Nanobody against archaeal acylphosphatase: substitutions across the CDRs

The nanobody covers a face of its target made from two helical stretches, a neighbouring pair of strand segments and the loops between them. Oily side chains lie in the middle of this surface, with lysines, acidic residues and exposed backbone around them, so different parts of the binder meet quite different chemistry. The target is an archaeal acylphosphatase, from a family of small enzymes that hydrolyse acyl phosphates; the chain used may be one domain of a longer protein. Nothing here was tested at the bench: structures and binding effects alike are a model's predictions.

Target sequence: MPAVKITVHGIVQGVGYRALVAEIAKQFGIKGYIENMPDGSVEILAIGKKSKIEEFLKLINVDTKHGPQVHKIDSHAEEETDSYDTFEIS
Starting nanobody sequence: QVQLVETGGGLVQAGGSLRLSCAASGSTYGIVVMGWFRQAPGKEREFVATILINRGITYYADSVKGRFTISRDNGKNMVYLQMHSLKPEDTAIYYCAALTLDPSDPDKAYLYWGQGTQVTVSS

The predicted pose of the binder on its target:
Amino acid sequence: MPAVKITVHGIVQGVGYRALVAEIAKQFGIKGYIENMPDGSVEILAIGKKSKIEEFLKLINVDTKHGPQVHKIDSHAEEETDSYDTFEIS
Amino acid sequence: QVQLVETGGGLVQAGGSLRLSCAASGSTYGIVVMGWFRQAPGKEREFVATILINRGITYYADSVKGRFTISRDNGKNMVYLQMHSLKPEDTAIYYCAALTLDPSDPDKAYLYWGQGTQVTVSS
Repeated sequence: MPAVKITVHGIVQGVGYRALVAEIAKQFGIKGYIENMPDGSVEILAIGKKSKIEEFLKLINVDTKHGPQVHKIDSHAEEETDSYDTFEIS
Repeated sequence: QVQLVETGGGLVQAGGSLRLSCAASGSTYGIVVMGWFRQAPGKEREFVATILINRGITYYADSVKGRFTISRDNGKNMVYLQMHSLKPEDTAIYYCAALTLDPSDPDKAYLYWGQGTQVTVSS
């Protein structure tokens, strides 16, 4: 299946962002993981149909008054994989 | 809990217009994104449009950009989808969705769906 590695910068740790992304991933059939990184960013591996990954990318770009605030999203294609059966929060 | 009710669907001629409405009720304080999705017979549900509640920023699927407009009222309890230049391929059940964060538990998020409203565009 297609796979994209995503790095999300902003106010995205400790503000419910991983839970929000995992809920979107569940609804769109996206597999992979989301992980807080030591530099304050969040890393996502998104595995699924290309069209669903594109929708996912649009939905994770949130800006809230009292929660997540995404400033920048970087992404690149990865080797296709079926390594994940679910979307995991680490 | 959030309940979403869509209205405004119907039968319309190609080139026509419709306006869909979505009323949110219940525990609406935590809503951070609202949007519209659609599902045509035999197809997967697809993204149409979203609006971010904080800044009012909107996103659209390429297939509807320039023809559809999402908007909201100031109270965050209503969103609208204004549809113009409708095509037969816009025929679908249109679903309202709301994404919430629990203000008391940042590890809890929920995606709520309405029951849908049918839009049929005849040629």

Residues are numbered sequentially along each chain, not by an antibody numbering scheme. In the starting model, CDR3 of the binder laid Leu99, Leu101, Ala109 and Leu111 along the target's first helical stretch, around Leu20, Ile24 and Gln27. CDR2 ran over the target's segment from Leu59 to Lys65, where the binder's Arg55 formed a salt bridge with the target's Asp63. The binder's framework contributed too: Glu44 paired with the target's Lys49, Phe47 packed against Glu55 and Lys58, and the backbones of Arg45 and Phe47 hydrogen-bonded to Lys52 and Glu55.

The first step was N54R, in CDR2. The modelled interface stayed about level, and the starting design remained the running best. Asn54 had rested against the target's Thr64 and Lys65; Arg54 kept only Lys65. Away from the site, the backbone hydrogen bond from the binder's Leu111 to the target's Glu23 was lost. A likely reason for the lack of gain is that the longer side chain brought a positive charge to a lysine.

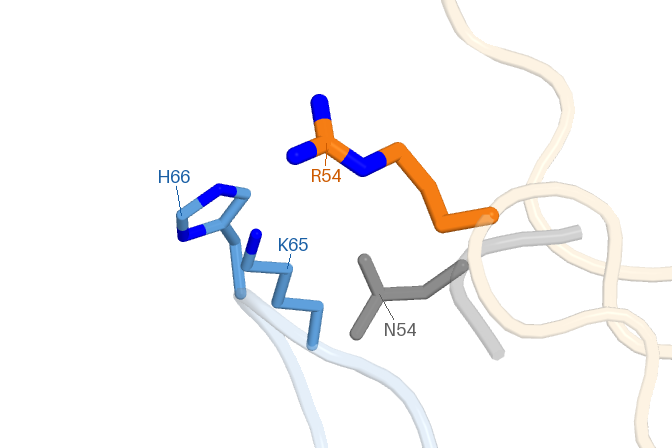
N54R, with the old Asn54 side chain in gray, the new Arg54 in orange and the target's Lys65 and His66 in blue; the old binder is laid onto the new pose. In every panel, a dashed line is a polar contact in that particular model; the text counts only contacts that most of the models share.

The next step put an aromatic residue at the same position, N54Y. The modelled interface improved, and Tyr54 was carried forward. The new side chain kept the contacts with the target's Thr64 and Lys65 and added one with Asp63. Tyrosine is larger than asparagine and carries no charge, so it could plausibly cover more of this strand and loop without repelling the lysine.

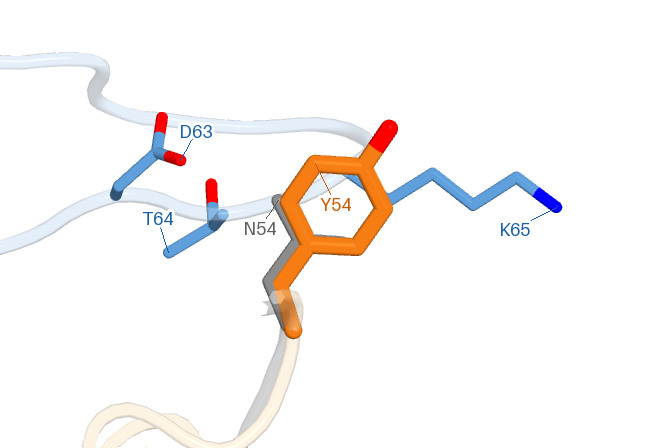
N54Y beside the target's Asp63, Thr64 and Lys65.

V33I followed, in CDR1. It left the modelled interface essentially unchanged, so Val33 stayed. Valine had only grazed the target's Val62, whereas isoleucine packed against it properly. Both are oily and differ by a single carbon, which may be too small a change to matter here.

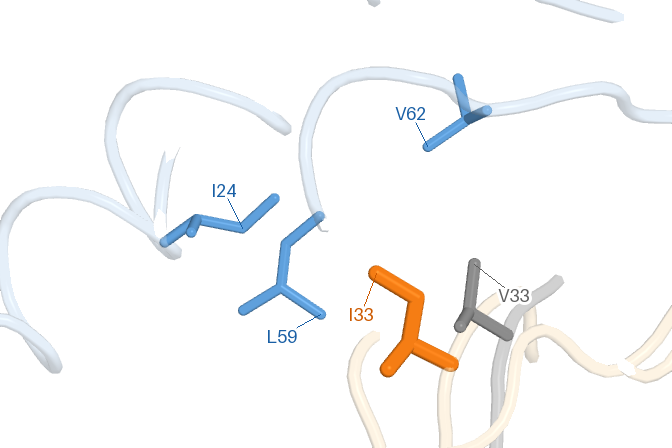
V33I beside the target's Ile24, Leu59 and Val62.

Two substitutions were then made together: Y54R in CDR2 and D107Y in CDR3. The modelled interface deteriorated, and neither was kept. Tyr54 had been lying against the target's Asp63, Thr64 and Lys65, while Asp107 had made only a marginal approach to Ala19. In the new model, neither replacement settled into a position that could be trusted, so the contacts say little about the cause. This step alone cannot divide the blame between the two.

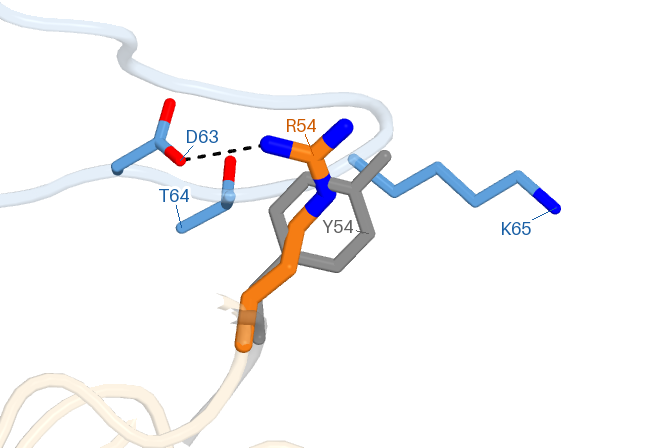
Y54R, from the step that also carried D107Y, beside the target's Asp63, Thr64 and Lys65.

L52N, also in CDR2, was tried next. The modelled interface improved by a large margin, and Asn52 joined the running best. Leu52 had packed on the target's Val62 and Asp63. Asn52 held both contacts, and its side chain added hydrogen bonds to the backbone of Asn61 and Asp63. Elsewhere, the binder's Trp113 came to rest on the target's Phe28. The probable advantage is polarity: leucine's side chain cannot hydrogen-bond to exposed backbone, and asparagine's can.

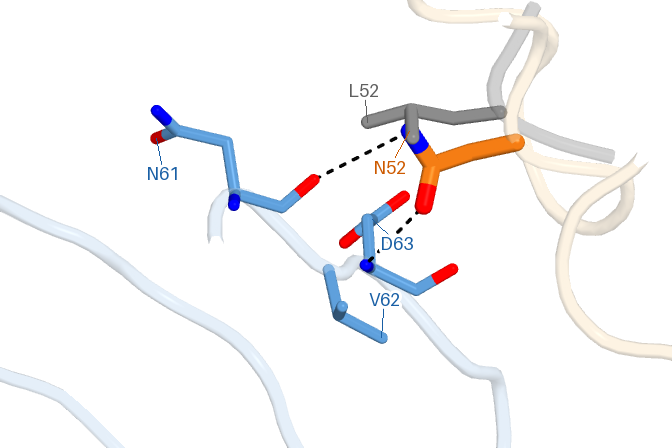
L52N beside the target's Asn61, Val62 and Asp63.

In CDR3, the following step was L101Y. This time the modelled interface deteriorated badly, and Leu101 was retained. Leucine had packed on the target's Gly16, Leu20 and Pro68. Tyrosine kept all three, reached Val15 and Gly67 as well, and hydrogen-bonded to the backbone of Val15. The binder's Phe47 lost its packing on the target's Leu59, but the local list of contacts grew, so the contacts do not explain the size of the fall. One possibility is that the bulkier ring fits poorly in a space that suits leucine.

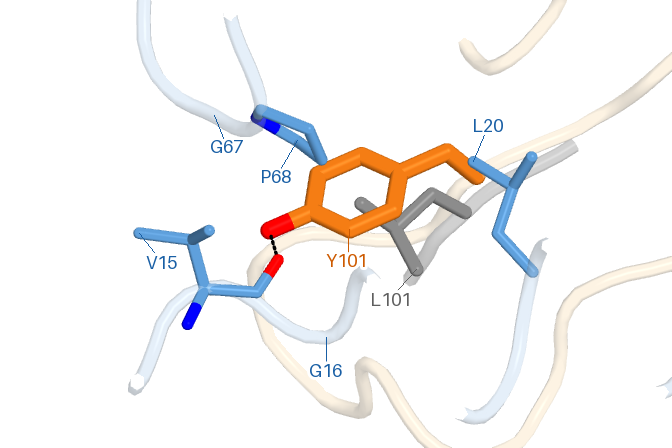
L101Y beside the target's Val15, Gly16, Leu20, Gly67 and Pro68.

Y59G came next, at the far end of CDR2. The modelled interface deteriorated, and Tyr59 stayed in place. Tyrosine had packed on the target's Asn61; glycine, which has no side chain to offer, made no lasting contact. The binder's Asp62 also lost its salt bridge with the target's Lys58, and Glu44 lost its packing on Lys52. The simplest inference is that this position needs a side chain able to reach the target.

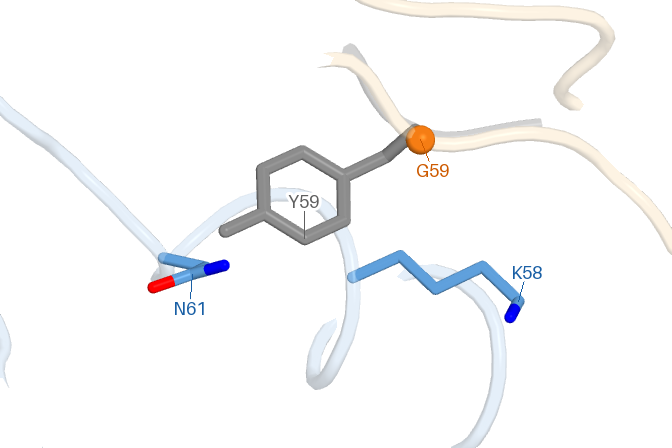
Y59G beside the target's Lys58 and Asn61.

Y54R was then tested by itself, on a running best that now contained Asn52. The modelled interface deteriorated sharply, and Tyr54 was kept. Arg54 still lay against the target's Thr64 and Lys65 but gave up Asp63, and the binder's Asn52 lost its packing on Asp63 too. The binder's Arg55 gained packing on Asp63 and Tyr59 regained a hydrogen bond to Asn61, without making up the difference. As before, placing a positive charge beside Lys65 is a plausible drawback. The result also shows that Y54R is predicted to be harmful without D107Y, though it does not reveal what D107Y does.

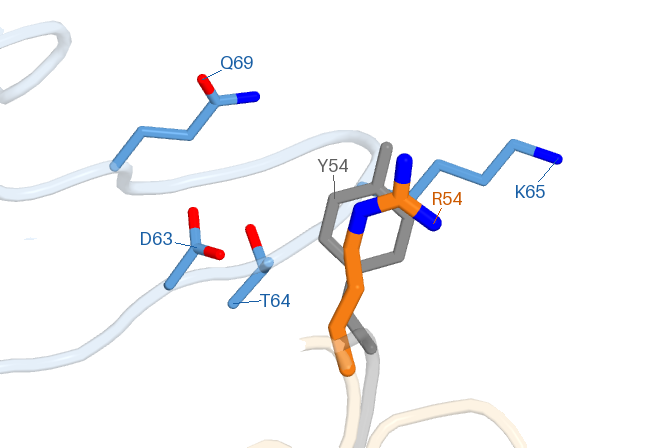
Y54R, made alone, beside the target's Asp63, Thr64, Lys65 and Gln69.

I57L, again in CDR2, was a much milder exchange. The modelled interface neither gained nor lost appreciably, and Ile57 remained. Both side chains packed on the target's Asp63. They are equally oily and equal in size, so a similar result is unsurprising.

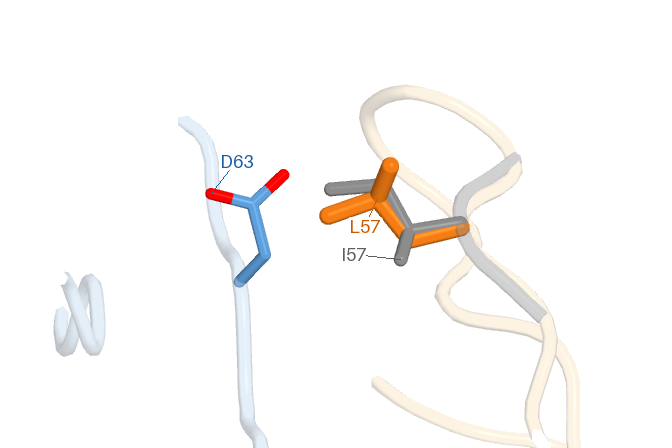
I57L beside the target's Asp63.

The next step changed two CDR2 positions at once, I57R and Y59E. The modelled interface improved, and both substitutions were carried forward. Ile57 had only packed on the target's Asp63. Arg57 kept that contact, packed on Asn61, and hydrogen-bonded to the side chain of Asn61 and to the backbone of Asn61, Val62 and Val70. Tyr59 had packed on Asn61; Glu59 hydrogen-bonded to it and packed on Lys58. There were costs: the binder's Asn52 lost its hydrogen bond to the backbone of Asn61, and Leu101 lost its packing on Gly16. Each new charge sits near an opposite one on the target, which may help, but the pair was never separated and the gain belongs to both.

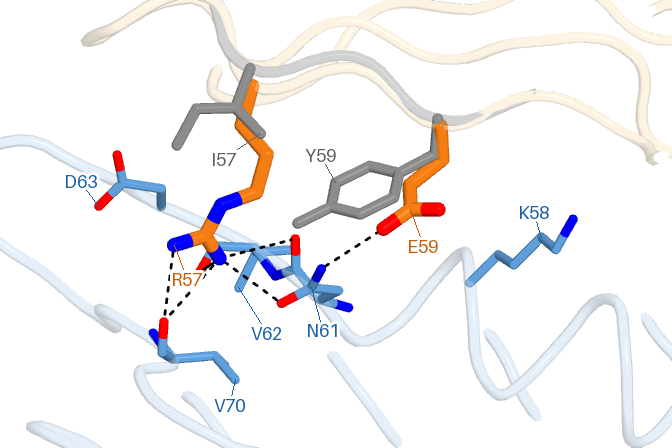
I57R and Y59E beside the target's Lys58, Asn61, Val62, Asp63 and Val70.

L111N moved attention to the end of CDR3. There was no clear change in the modelled interface, and Leu111 was kept. Leucine had packed on the target's Glu23, Gln27 and Phe28, with its backbone hydrogen-bonded to Glu23. Asparagine preserved that backbone bond and the packing on Glu23 and Gln27, but lost Phe28. A small, neutral polar side chain seems tolerable among these mixed neighbours.

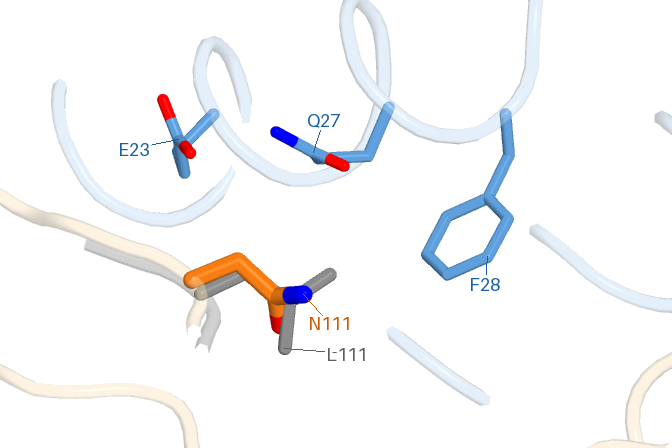
L111N beside the target's Glu23, Gln27 and Phe28.

Y54R was now repeated on the running best containing Arg57 and Glu59. The modelled interface deteriorated once more, and Tyr54 stayed. Tyr54 had packed on the target's Asp63, Thr64 and Lys65, whereas Arg54 only brushed Lys65. The binder's Arg55 took up packing on Asp63 and Thr64, but Arg57 lost its hydrogen bond to the backbone of Val62. Crowding another positive charge into a region that already held the binder's Arg55 and Arg57 and the target's Lys65 is a reasonable suspect.

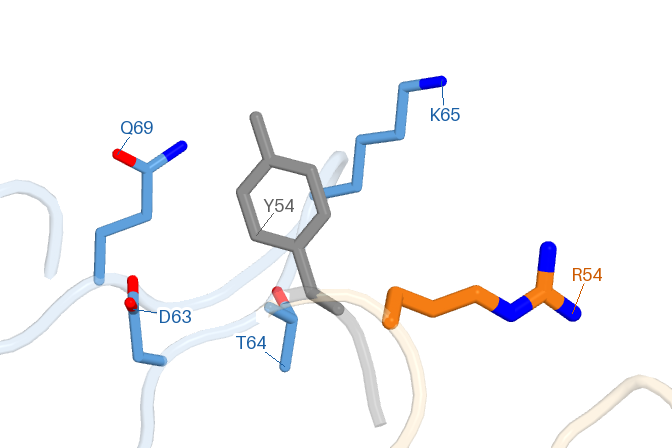
Y54R, on the background with Arg57 and Glu59, beside the target's Asp63, Thr64, Lys65 and Gln69.

L111R returned to the end of CDR3. The modelled interface deteriorated, and Leu111 was again retained. Arg111 kept its packing on the target's Glu23 and Gln27 and gained a hydrogen bond to Gln27, but lost both the packing on Phe28 and the backbone hydrogen bond to Glu23. The binder's Arg57 also lost its bond to the backbone of Val62. Nearby Glu23 might have been expected to welcome a positive charge, so the contacts give only a partial account; a long, charged side chain may simply be a poor substitute for leucine near Phe28.

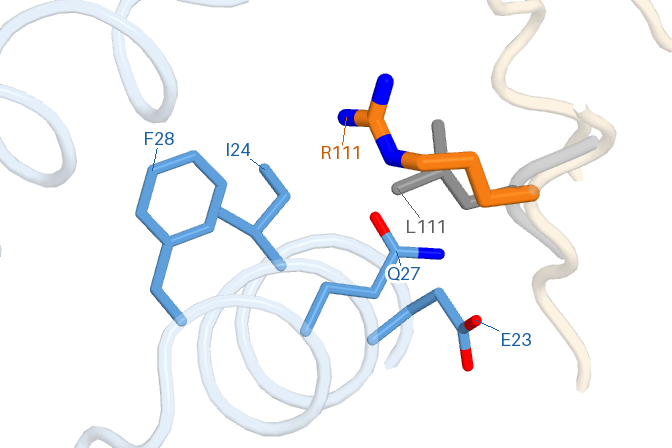
L111R beside the target's Glu23, Ile24, Gln27 and Phe28.

P106E, also in CDR3, came next. The modelled interface held steady, and Pro106 was left alone. Proline and glutamate alike made only fringe contact with the target's Gly16 and Ala19. With so little contact in either case, the identity of this side chain probably has little influence.

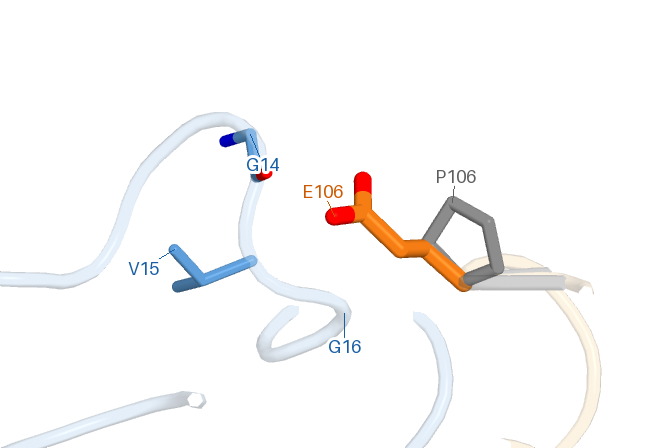
P106E beside the target's Gly14, Val15 and Gly16.

The next step was L101I. It made no appreciable difference to the modelled interface, and Leu101 remained. Both side chains packed on the target's Leu20 and Pro68, although the binder's Ala109 and Leu111 lost packing on Ala19 and Glu23. Isoleucine matches leucine in size and oiliness, which probably explains why it was tolerated.

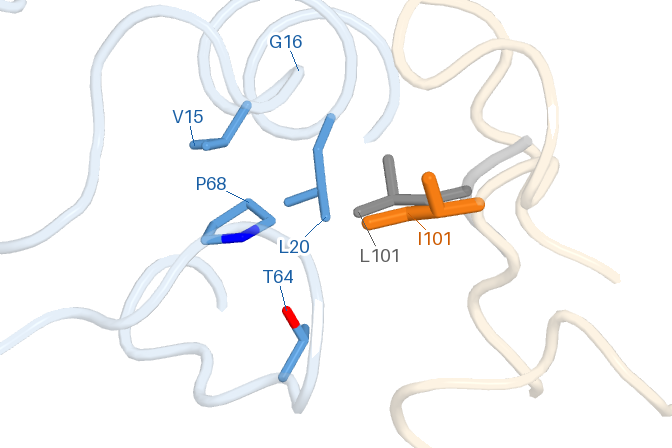
L101I beside the target's Val15, Gly16, Leu20, Thr64 and Pro68.

L99I made the same kind of exchange at a neighbouring CDR3 contact. The modelled interface was again on a par with the running best, and Leu99 was kept. Either residue packed on the target's Leu20 and Ile24. Ala109 lost its packing on Ala19, and Leu111 lost both its packing on Glu23 and its backbone bond there, yet the overall prediction barely moved. Similar size and oiliness again offer the likeliest reason.

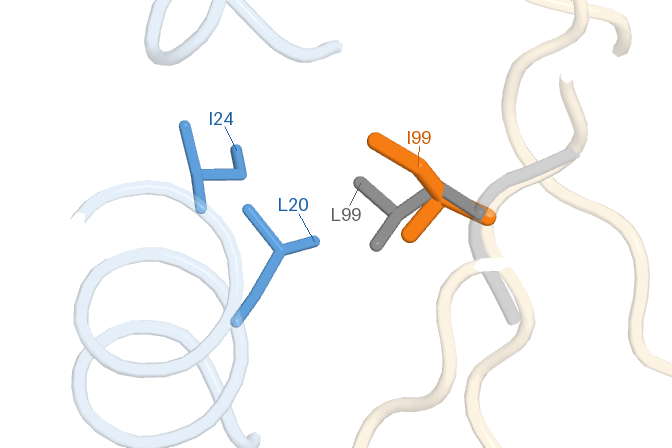
L99I beside the target's Leu20 and Ile24.

That was the last step. The overall best is therefore the design made at the I57R and Y59E step, which differs from the start by L52N, N54Y, I57R and Y59E. Its modelled interface is far better than the starting one, and the model is confident of the pose.

Best design sequence: QVQLVETGGGLVQAGGSLRLSCAASGSTYGIVVMGWFRQAPGKEREFVATINIYRGRTEYADSVKGRFTISRDNGKNMVYLQMHSLKPEDTAIYYCAALTLDPSDPDKAYLYWGQGTQVTVSS

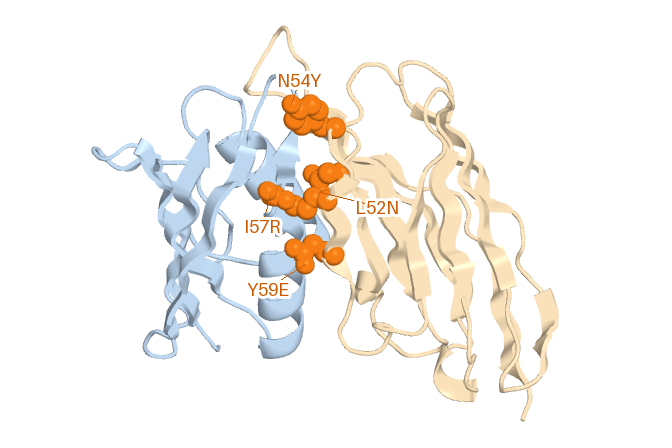
The whole complex, with the target in pale blue, the binder in pale orange and the side chains that differ from the start shown as orange spheres.

Taken together, the predictions favor a binder that treats this target as two surfaces. Against the first helical stretch, CDR3 should stay oily and moderate in size. Leucine or isoleucine serves at 99, facing the target's Leu20 and Ile24, and at 101, facing Leu20 and Pro68; tyrosine at 101 is best avoided, even though it makes more contacts. Position 111, near Glu23, Gln27 and Phe28, accepts leucine or asparagine but not arginine.

Against the segment from Lys58 to Lys65, CDR2 does better with side chains that can hydrogen-bond as well as pack. Asparagine at 52 is the clearest case, since it was changed alone and reaches the backbone of Asn61 and Asp63. Position 54 favors tyrosine over Asp63, Thr64 and Lys65; arginine there was no better than the original asparagine and worse than tyrosine on every background tried. Arginine at 57 and glutamate at 59 are favored as a pair, with their separate shares unknown. Glycine at 59 is predicted to be a poor choice, while leucine at 57 merely equals isoleucine.

Val33 and Pro106 leave some freedom, as the one substitution tried at each changed little. The framework contacts with Lys49, Lys52 and Glu55 were never altered directly, so keeping them is the cautious course. One blemish remains in the best model: the binder's own Lys65 lies close to the target's Lys58, a pairing of like charges. The broader lesson is that a longer list of contacts did not guarantee a better prediction; side chains matched to their neighbours in size, charge and polarity were the safer guide.